# Nanobody changes at a site on a DUF402 protein

A tryptophan, set in a strand between a proline and a histidine, was a landmark of the site studied here. The target was a DUF402 domain-containing protein from a Chloroflexota bacterium, and the binder was a 117-residue nanobody.

Target sequence: MHVAAPRSILFRSVFRGRVIYATPAWLLEEAADHVVIGLVAGSETAQLADGRSVQLERLANGTERLEPTPWHTTHCVWLMPFDVAYAIGHFWNAATGEFLGHYVNLQAPLRRTTLGFDAMDHVLDIVVDADGRWHWKDEDELAEAVRLGIFSADEAIAIRAEGERVVAQLDDLLPTGWETWWPDPTWPTLRLPADWRHVDR

Starting nanobody: EVQLVESGGGLVQTGGSLRLSCTASGSISKFNVMGWYRQVPGTQYELVAGITRDGTTGYEDSVKGRFTISRDNAKNTLYLQMNSLKPEDTGMYYCAGAVYSSRWDSWGQGTQVTVSS

The two are predicted to dock like this:
């Protein structure tokens, strides 16, 4: 039995009024204190090109380049509480259904928009592998972001502190209730809407 | 951070072949997806080929049957075998890898491929 497609939304990372990441997603749940979105392999996304060091340099001087990236091999579900500075991702191999692990994206608190939700990516992440072991990802890139003036030193301290708070609570946060979710194969492939670059001021 | 370095580009006649290599400074086994992009400067990047950790491949329509992507996790190297090259294949070729975030974690600096008439 196939389930009717949920409402689609646009999730974006926005830095200083500029879109630096955009993905269409399925809105799986919207509650007073959180949302759950599903990112399906094959969806049309807009992402920064270049290696991470070059990406940061370009962000600092306003010359970032976003490119369509039409090929990904994972499905993921993001649980995103309001009023916190993180999101919890659950990832599967889209071809096999294999659980790959969790990802904690440190980010500015969600902001509702006409098209969906915006949050600035905070660079530092926590990767939790399928065995439950965790580690920091992109610590050097957070330090570089401070050196380049993307974040202040105080902002980087706050970003790290949020990550430490998440780590202290991982056992409570990782069970999302969406562990058996799978997209219906009859749902249409999501594309970026024409006005995906427009940021309300 | 894993750094990626491309090699194997060059000048080749129409109908010729090249094999690109992308060597990583660390393990590529953690990347759930790797791929090759190409760009003519001033234009949009084009995803040419991708490969998952389990070996599933995908190709842009214009290169299907002519290009083959492969990865050797033991050697931390991604390859692109390019056969039956056409002038339209001219461009800077980049390799990229991602763990399983929604963005590429590593990009190389690129290697030039020029296909002459």
């Amino acid at each position: 039995m196939h389930v009717a497609a949920p409402r689609s939304i646009l999730f974006r990372s926005v830095f200083r009024g500029r879109v630096i990441y955009a993905t269409p997603a399925w809105l799986l749940e919207e509650a007073a204190d959180h949302v759950v979105i599903g990112l399906v392999a094959g969806s049309e996304t807009a992402q920064l090109a270049d290696g991470r060091s070059v990406q940061l340099e370009r962000l600092a001087n306003g010359t970032e380049r976003l490119e369509p990236t039409p090929w990904h091999t994972t499905h993921c579900v993001w649980l995103m509480p309001f009023d916190v500075a993180y999101a919890i991702g659950h990832f599967w191999n889209a071809a096999t259904g294999e659980f790959l692990g969790h990802y904690v994206n440190l980010q500015a608190p969600l902001r509702r928009t006409t098209l969906g939700f915006d949050a600035m990516d905070h660079v530092l992440d926590i990767v939790v592998d399928a065995d439950g072991r965790w580690h920091w990802k992109d610590e050097d890139e957070l330090a570089e972001a401070v050196r380049l003036g993307i974040f202040s030193a105080d902002e980087a301290i706050a970003i790290r502190a949020e990550g430490e708070r998440v780590v202290a609570q991982l056992d409570d946060l990782l069970p999302t209730g969406w562990e058996t979710w799978w997209p219906d194969p009859t749902w249409p492939t999501l594309r970026l809407p024409a006005d995906w670059r427009h940021v309300d001021r | 951070e894993v750094q990626l370095v491309e090699s194997g580009g060059g000048l080749v006649q129409t109908g010729g072949s090249l094999r690109l290599s992308c060597t990583a400074s660390g393990s590529i086994s953690k990347f759930n997806v790797m791929g090759w992009y190409r760009q003519v400067p001033g234009t949009q990047y084009e995803l040419v080929a991708g490969i998952t950790r389990d070996g599933t491949t995908g190709y842009e329509d214009s290169v299907k049957g002519r290009f083959t992507i492969s990865r050797d996790n033991a050697k931390n190297t991604l390859y692109l075998q390019m056969n039956s090259l056409k002038p339209e294949d001219t461009g800077m070729y980049y390799c990229a890898g991602a763990v399983y975030s929604s963005r590429w974690d590593s990009w190389g600096q690129g290697t030039q491929v020029t296909v002459s008439s």

All structures and outcomes here reflect how a prediction model saw the interface, and none was measured in a lab. Each mutant was made from, and compared with, the best design so far, called the parent. Numbering is sequential along each chain, not by an antibody scheme.

## W to V at position 104

With this CDR3 change, predicted affinity stayed about level. Like the tryptophan, valine hydrogen-bonded to target Q47 through its backbone, and it also rested against that residue. Binder S102 lost its own bond to Q47, while framework residues gained contacts with target T69, P70 and H72. The large ring seemed dispensable in this setting, but the parent was kept.

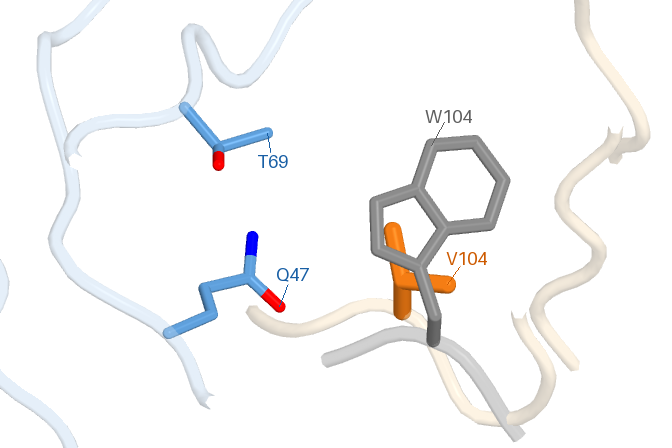
W to V at position 104 near target Q47 and T69, with the old side chain gray, the new one orange and target residues blue. Here and below, any dashes link polar atoms that lie close in one sampled model; the text follows the consensus of the predictions, so the two can differ.

## Y to H at position 100

This CDR3 mutant was expected to bind less avidly than the parent. The tyrosine had lain against target F91, G101 and Y103 and hydrogen-bonded to the backbone of target H102. The histidine mutant could not be placed reliably, so its contacts were unknown. A smaller, more polar ring may have suited this aromatic patch less well.

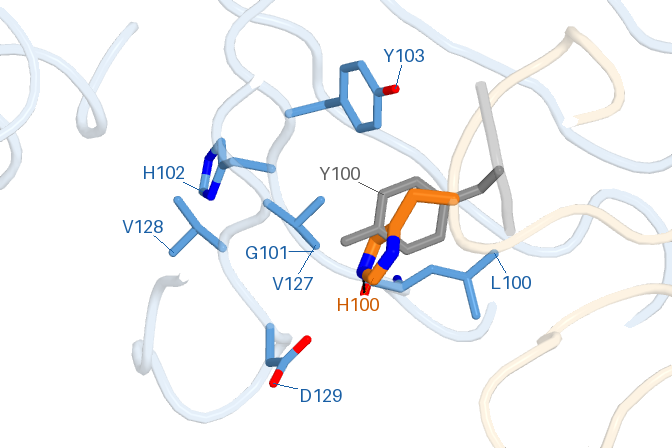
Y to H at position 100, with target L100 to Y103 and V127 to D129.

## Y to R at position 100

The arginine mutant was predicted to bind far worse. Its placement was also uncertain, leaving no dependable contacts to compare. A flexible, charged side chain was probably a poor substitute for a ring beside target F91 and Y103. Tyrosine stayed.

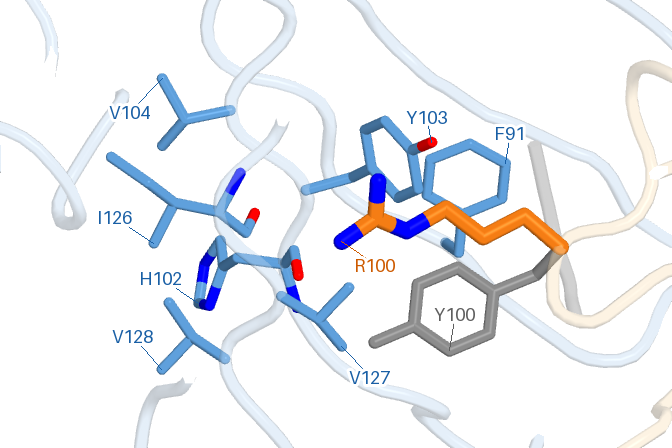
Y to R at position 100, laid onto the earlier design's pose, with target residues including F91, Y103 and V127.

## S to G at position 101

Affinity was estimated to be higher after this CDR3 change. Serine had leaned on target Y103, whereas glycine only grazed target H72, T74 and F91. In the framework, E1 gained contacts with target R52 and S53, Y37 bonded to the backbone of target P70, and Y45 lost a bond to target R65. Removing the side chain may have let the loop settle more comfortably. This mutant became the parent.

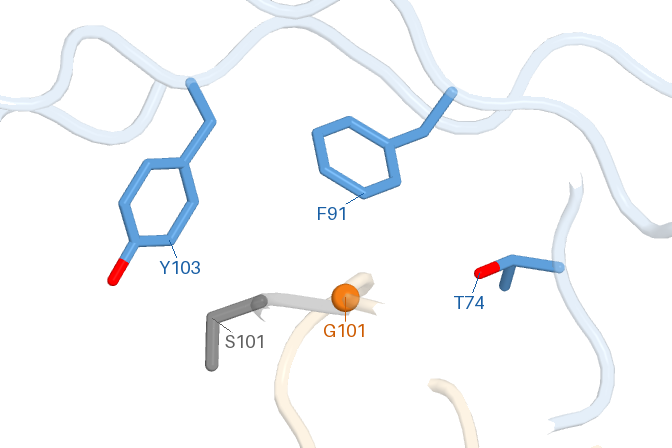
S to G at position 101, with target T74, F91 and Y103.

## R to H at position 103

Compared with the new parent, this CDR3 mutant showed a predicted loss of affinity. Arginine had rested on target Y21, while histidine only brushed target Y21, Q47 and Y103. Binder E1 also lost its hydrogen bonds to target R52 and S53. The shorter side chain probably lacked the reach to lie along Y21, and the change was dropped.

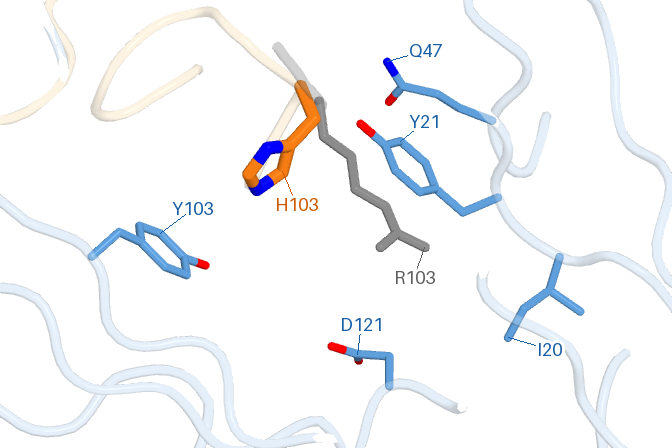
R to H at position 103, with target residues including Y21, Q47 and D121.

## T to L at position 52

Predicted affinity rose sharply with this CDR2 change. In the parent, threonine made only glancing contact with target N93. Leucine fitted against both T73 and N93 of the target, and binder T56 gained a hydrogen bond to N93. The longer nonpolar side chain likely filled a gap, since even polar residues offer carbon surfaces to lean on. Leucine was carried forward with the glycine at 101.

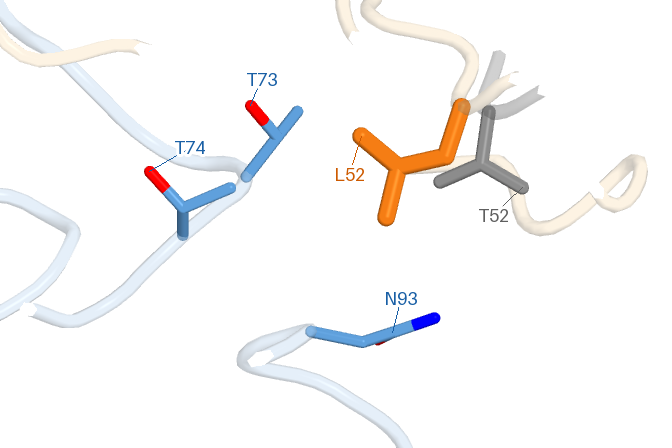
T to L at position 52, with target T73, T74 and N93.

## Y to W at position 100

This mutant was expected to bind far less avidly. In the current parent, tyrosine sat among target F91, L100 to Y103 and V127. It hydrogen-bonded to the backbones of target L100 and V128, and through its own backbone to target T74. Tryptophan kept part of the packing but lost the contacts with F91 and H102 and all those bonds. Being aromatic was apparently not enough without tyrosine's shape and hydroxyl.

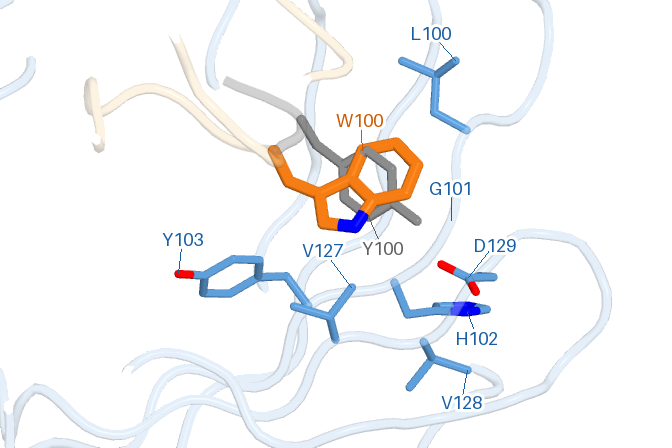
Y to W at position 100, with target L100 to Y103 and V127 to D129.

## Y to T at position 100

The threonine mutant bound far worse in the prediction. Of the tyrosine's partners it retained only target F91 and Y103, with no hydrogen bonds, although binder W104 gained contact with target H72. Threonine has a hydroxyl too, but presumably held it too near the main chain to reach the same backbone groups. The parent stood.

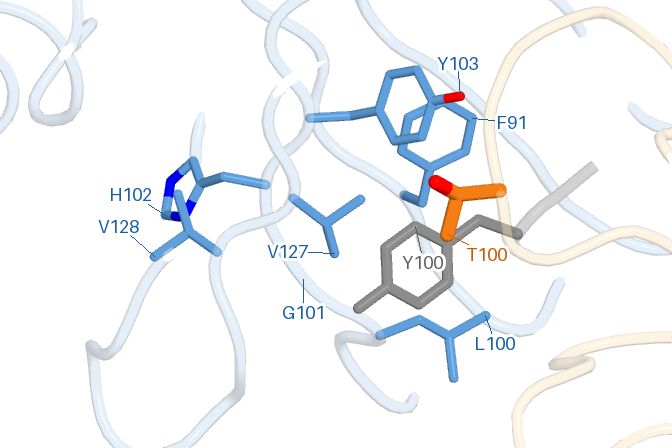
Y to T at position 100, with target residues including F91, Y103 and V128.

## G to E at position 58

This CDR2 mutant's affinity was estimated to exceed the parent's. Glycine had made no lasting contact, whereas glutamate hydrogen-bonded to the backbone of target T73. Binder W104 also came to rest on target H72. A side chain long enough to reach this target loop may have helped, though the bond's own contribution was unclear. The mutant became the parent.

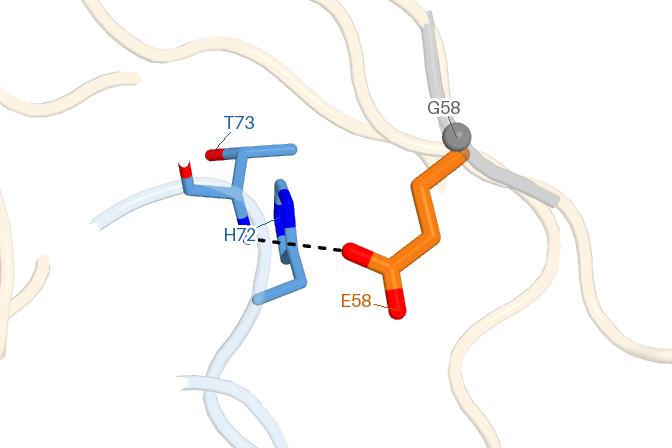
G to E at position 58, with target H72 and T73.

## L to A at position 52

Alanine brought a predicted loss of affinity. Leucine had covered target T73, T74 and N93, but alanine scarcely reached T73 and N93. Binder T56 lost its bond to N93, and binder V99 its contact with target V127. New contacts from binder N32, V33 and Y37 apparently did not compensate. As with the earlier threonine, a short side chain seemed to leave space unfilled, and leucine stayed.

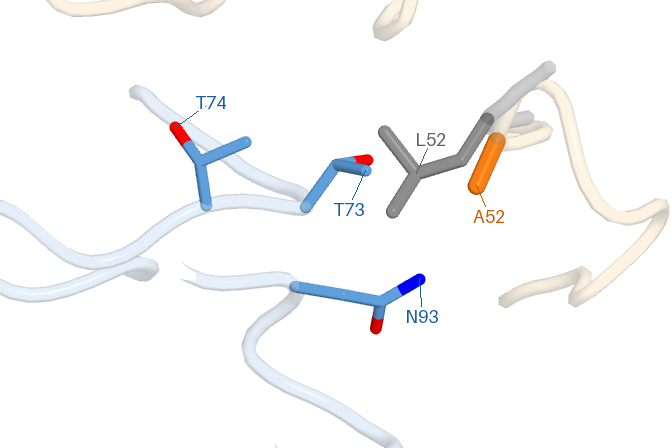
L to A at position 52, with target T73, T74 and N93.

## Y to D at position 100

Computed affinity fell steeply. Aspartate kept only target Y103 from the tyrosine's broad set of contacts, although the backbone of binder G101 found new bonds to target W71 and T74. A short, charged group could probably neither fill this largely nonpolar pocket nor easily shed its water there. The change was discarded.

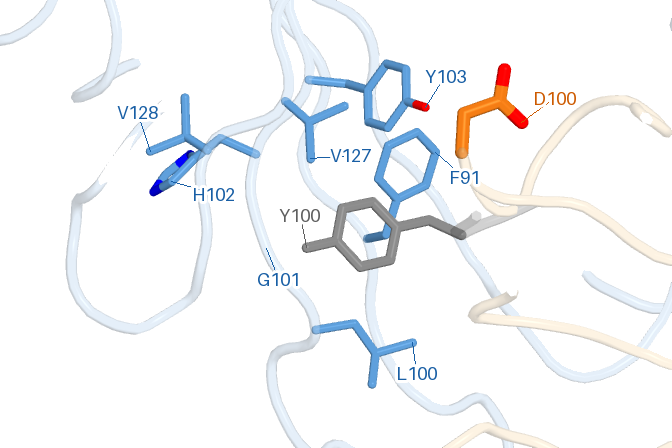
Y to D at position 100, with target residues including F91, Y103 and V127.

## E to K at position 58

The lysine mutant was expected to bind about as avidly as the parent. Glutamate's bond to the backbone of target T73 gave way to a faint touch, while binder W107 gained contact with target T69. Neither that bond nor the negative charge therefore seemed essential, and the contacts did not fully explain the earlier gain over glycine. Glutamate was retained.

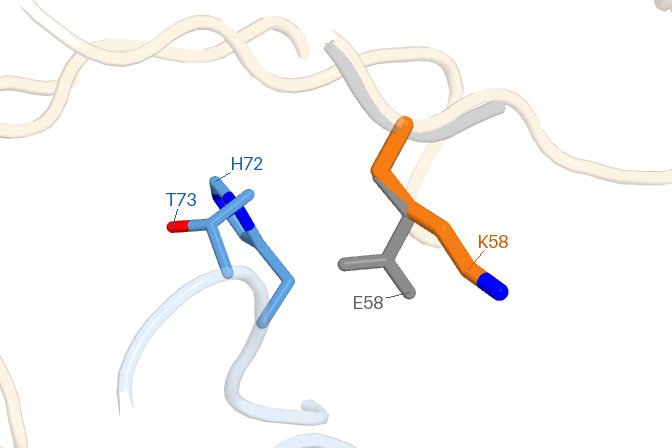
E to K at position 58, with target H72 and T73.

## T to Q at position 56

This CDR2 mutant was predicted to bind worse. Threonine had both touched and hydrogen-bonded to target N93, whereas glutamine lay against target A95 instead. Binder E58 gained packing against target T73, but binder S102 lost its backbone bond to target Q47. The longer side chain seemed to overshoot N93, and threonine stayed.

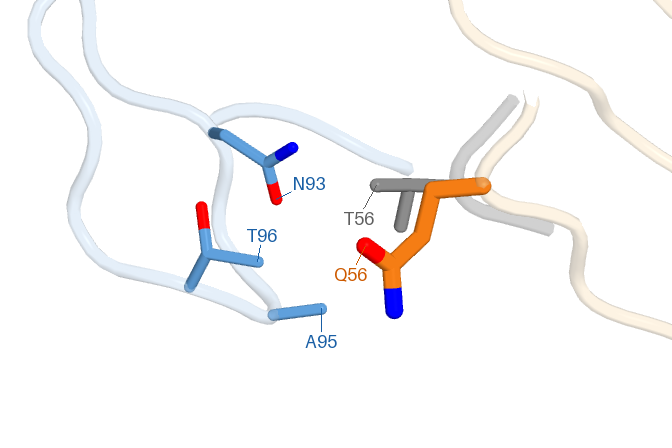
T to Q at position 56, with target N93, A95 and T96.

## W to S at position 104

Estimated affinity was far below the parent's. By now the tryptophan nestled against target Q47, W71 and H72, besides making its backbone bond to Q47. The model found no trustworthy arrangement for the serine mutant, which was dropped. Since valine had been tolerated, albeit in an earlier parent, the position may have needed some nonpolar bulk more than the ring itself.

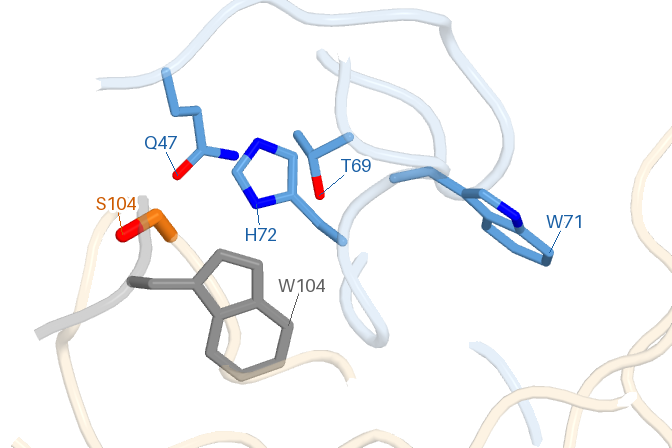
W to S at position 104, with target Q47, T69, W71 and H72.

## G to L at position 101

This mutant showed a large predicted loss of affinity. Glycine had only skimmed target W71, T74 and F91, while leucine pressed against target W78 and F91. Despite this and other new packing, binder E58, Y100 and S102 lost hydrogen bonds to target T73, T74 and Y21, respectively. The added bulk probably shifted the loop, consistent with glycine also outperforming serine. Glycine was kept.

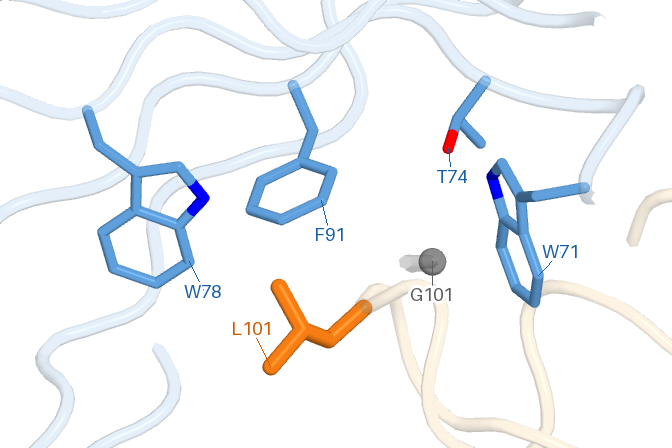
G to L at position 101, with target W71, T74, W78 and F91.

## The resulting design

The best design combined S to G at position 101, T to L at position 52 and G to E at position 58. It was predicted to bind far better than the starting nanobody, with a confidently modelled interface.

Final sequence: EVQLVESGGGLVQTGGSLRLSCTASGSISKFNVMGWYRQVPGTQYELVAGILRDGTTEYEDSVKGRFTISRDNAKNTLYLQMNSLKPEDTGMYYCAGAVYGSRWDSWGQGTQVTVSS

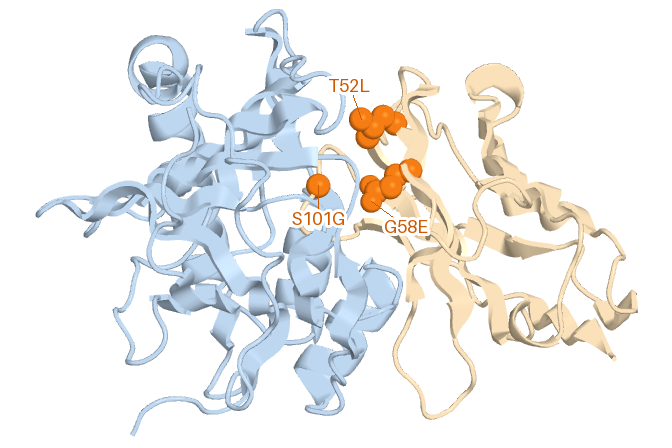
The whole final complex, with the target pale blue, the binder pale orange and the side chains that differ from the start as orange spheres.

## What the predictions favored at this site

In CDR3, the predictions favored tyrosine at binder position 100, filling the pocket around target F91, Y103 and V127 and bonding to the surrounding backbone. Histidine fared worse there, and arginine, tryptophan, threonine and aspartate far worse. Glycine was preferred at 101, where extra packing did not make up for lost hydrogen bonds. Arginine was favored over histidine at 103, lying on target Y21 and forming a salt bridge to target D121 in the final model. Position 104, beside target Q47, W71 and H72, appeared to need a nonpolar side chain.

In CDR2, the predictions favored leucine at 52 against target T73, T74 and N93, and a short hydrogen-bonding threonine at 56 beside N93. At 58, a long side chain of either charge served. Binder D105, paired with target K137, and framework contacts along target E67 to H72 also supported the modelled interface but were never varied.

The predictions argued against replacing the tyrosine at 100, adding bulk at 101, shortening 52 or 103, lengthening 56, or putting a small polar residue at 104.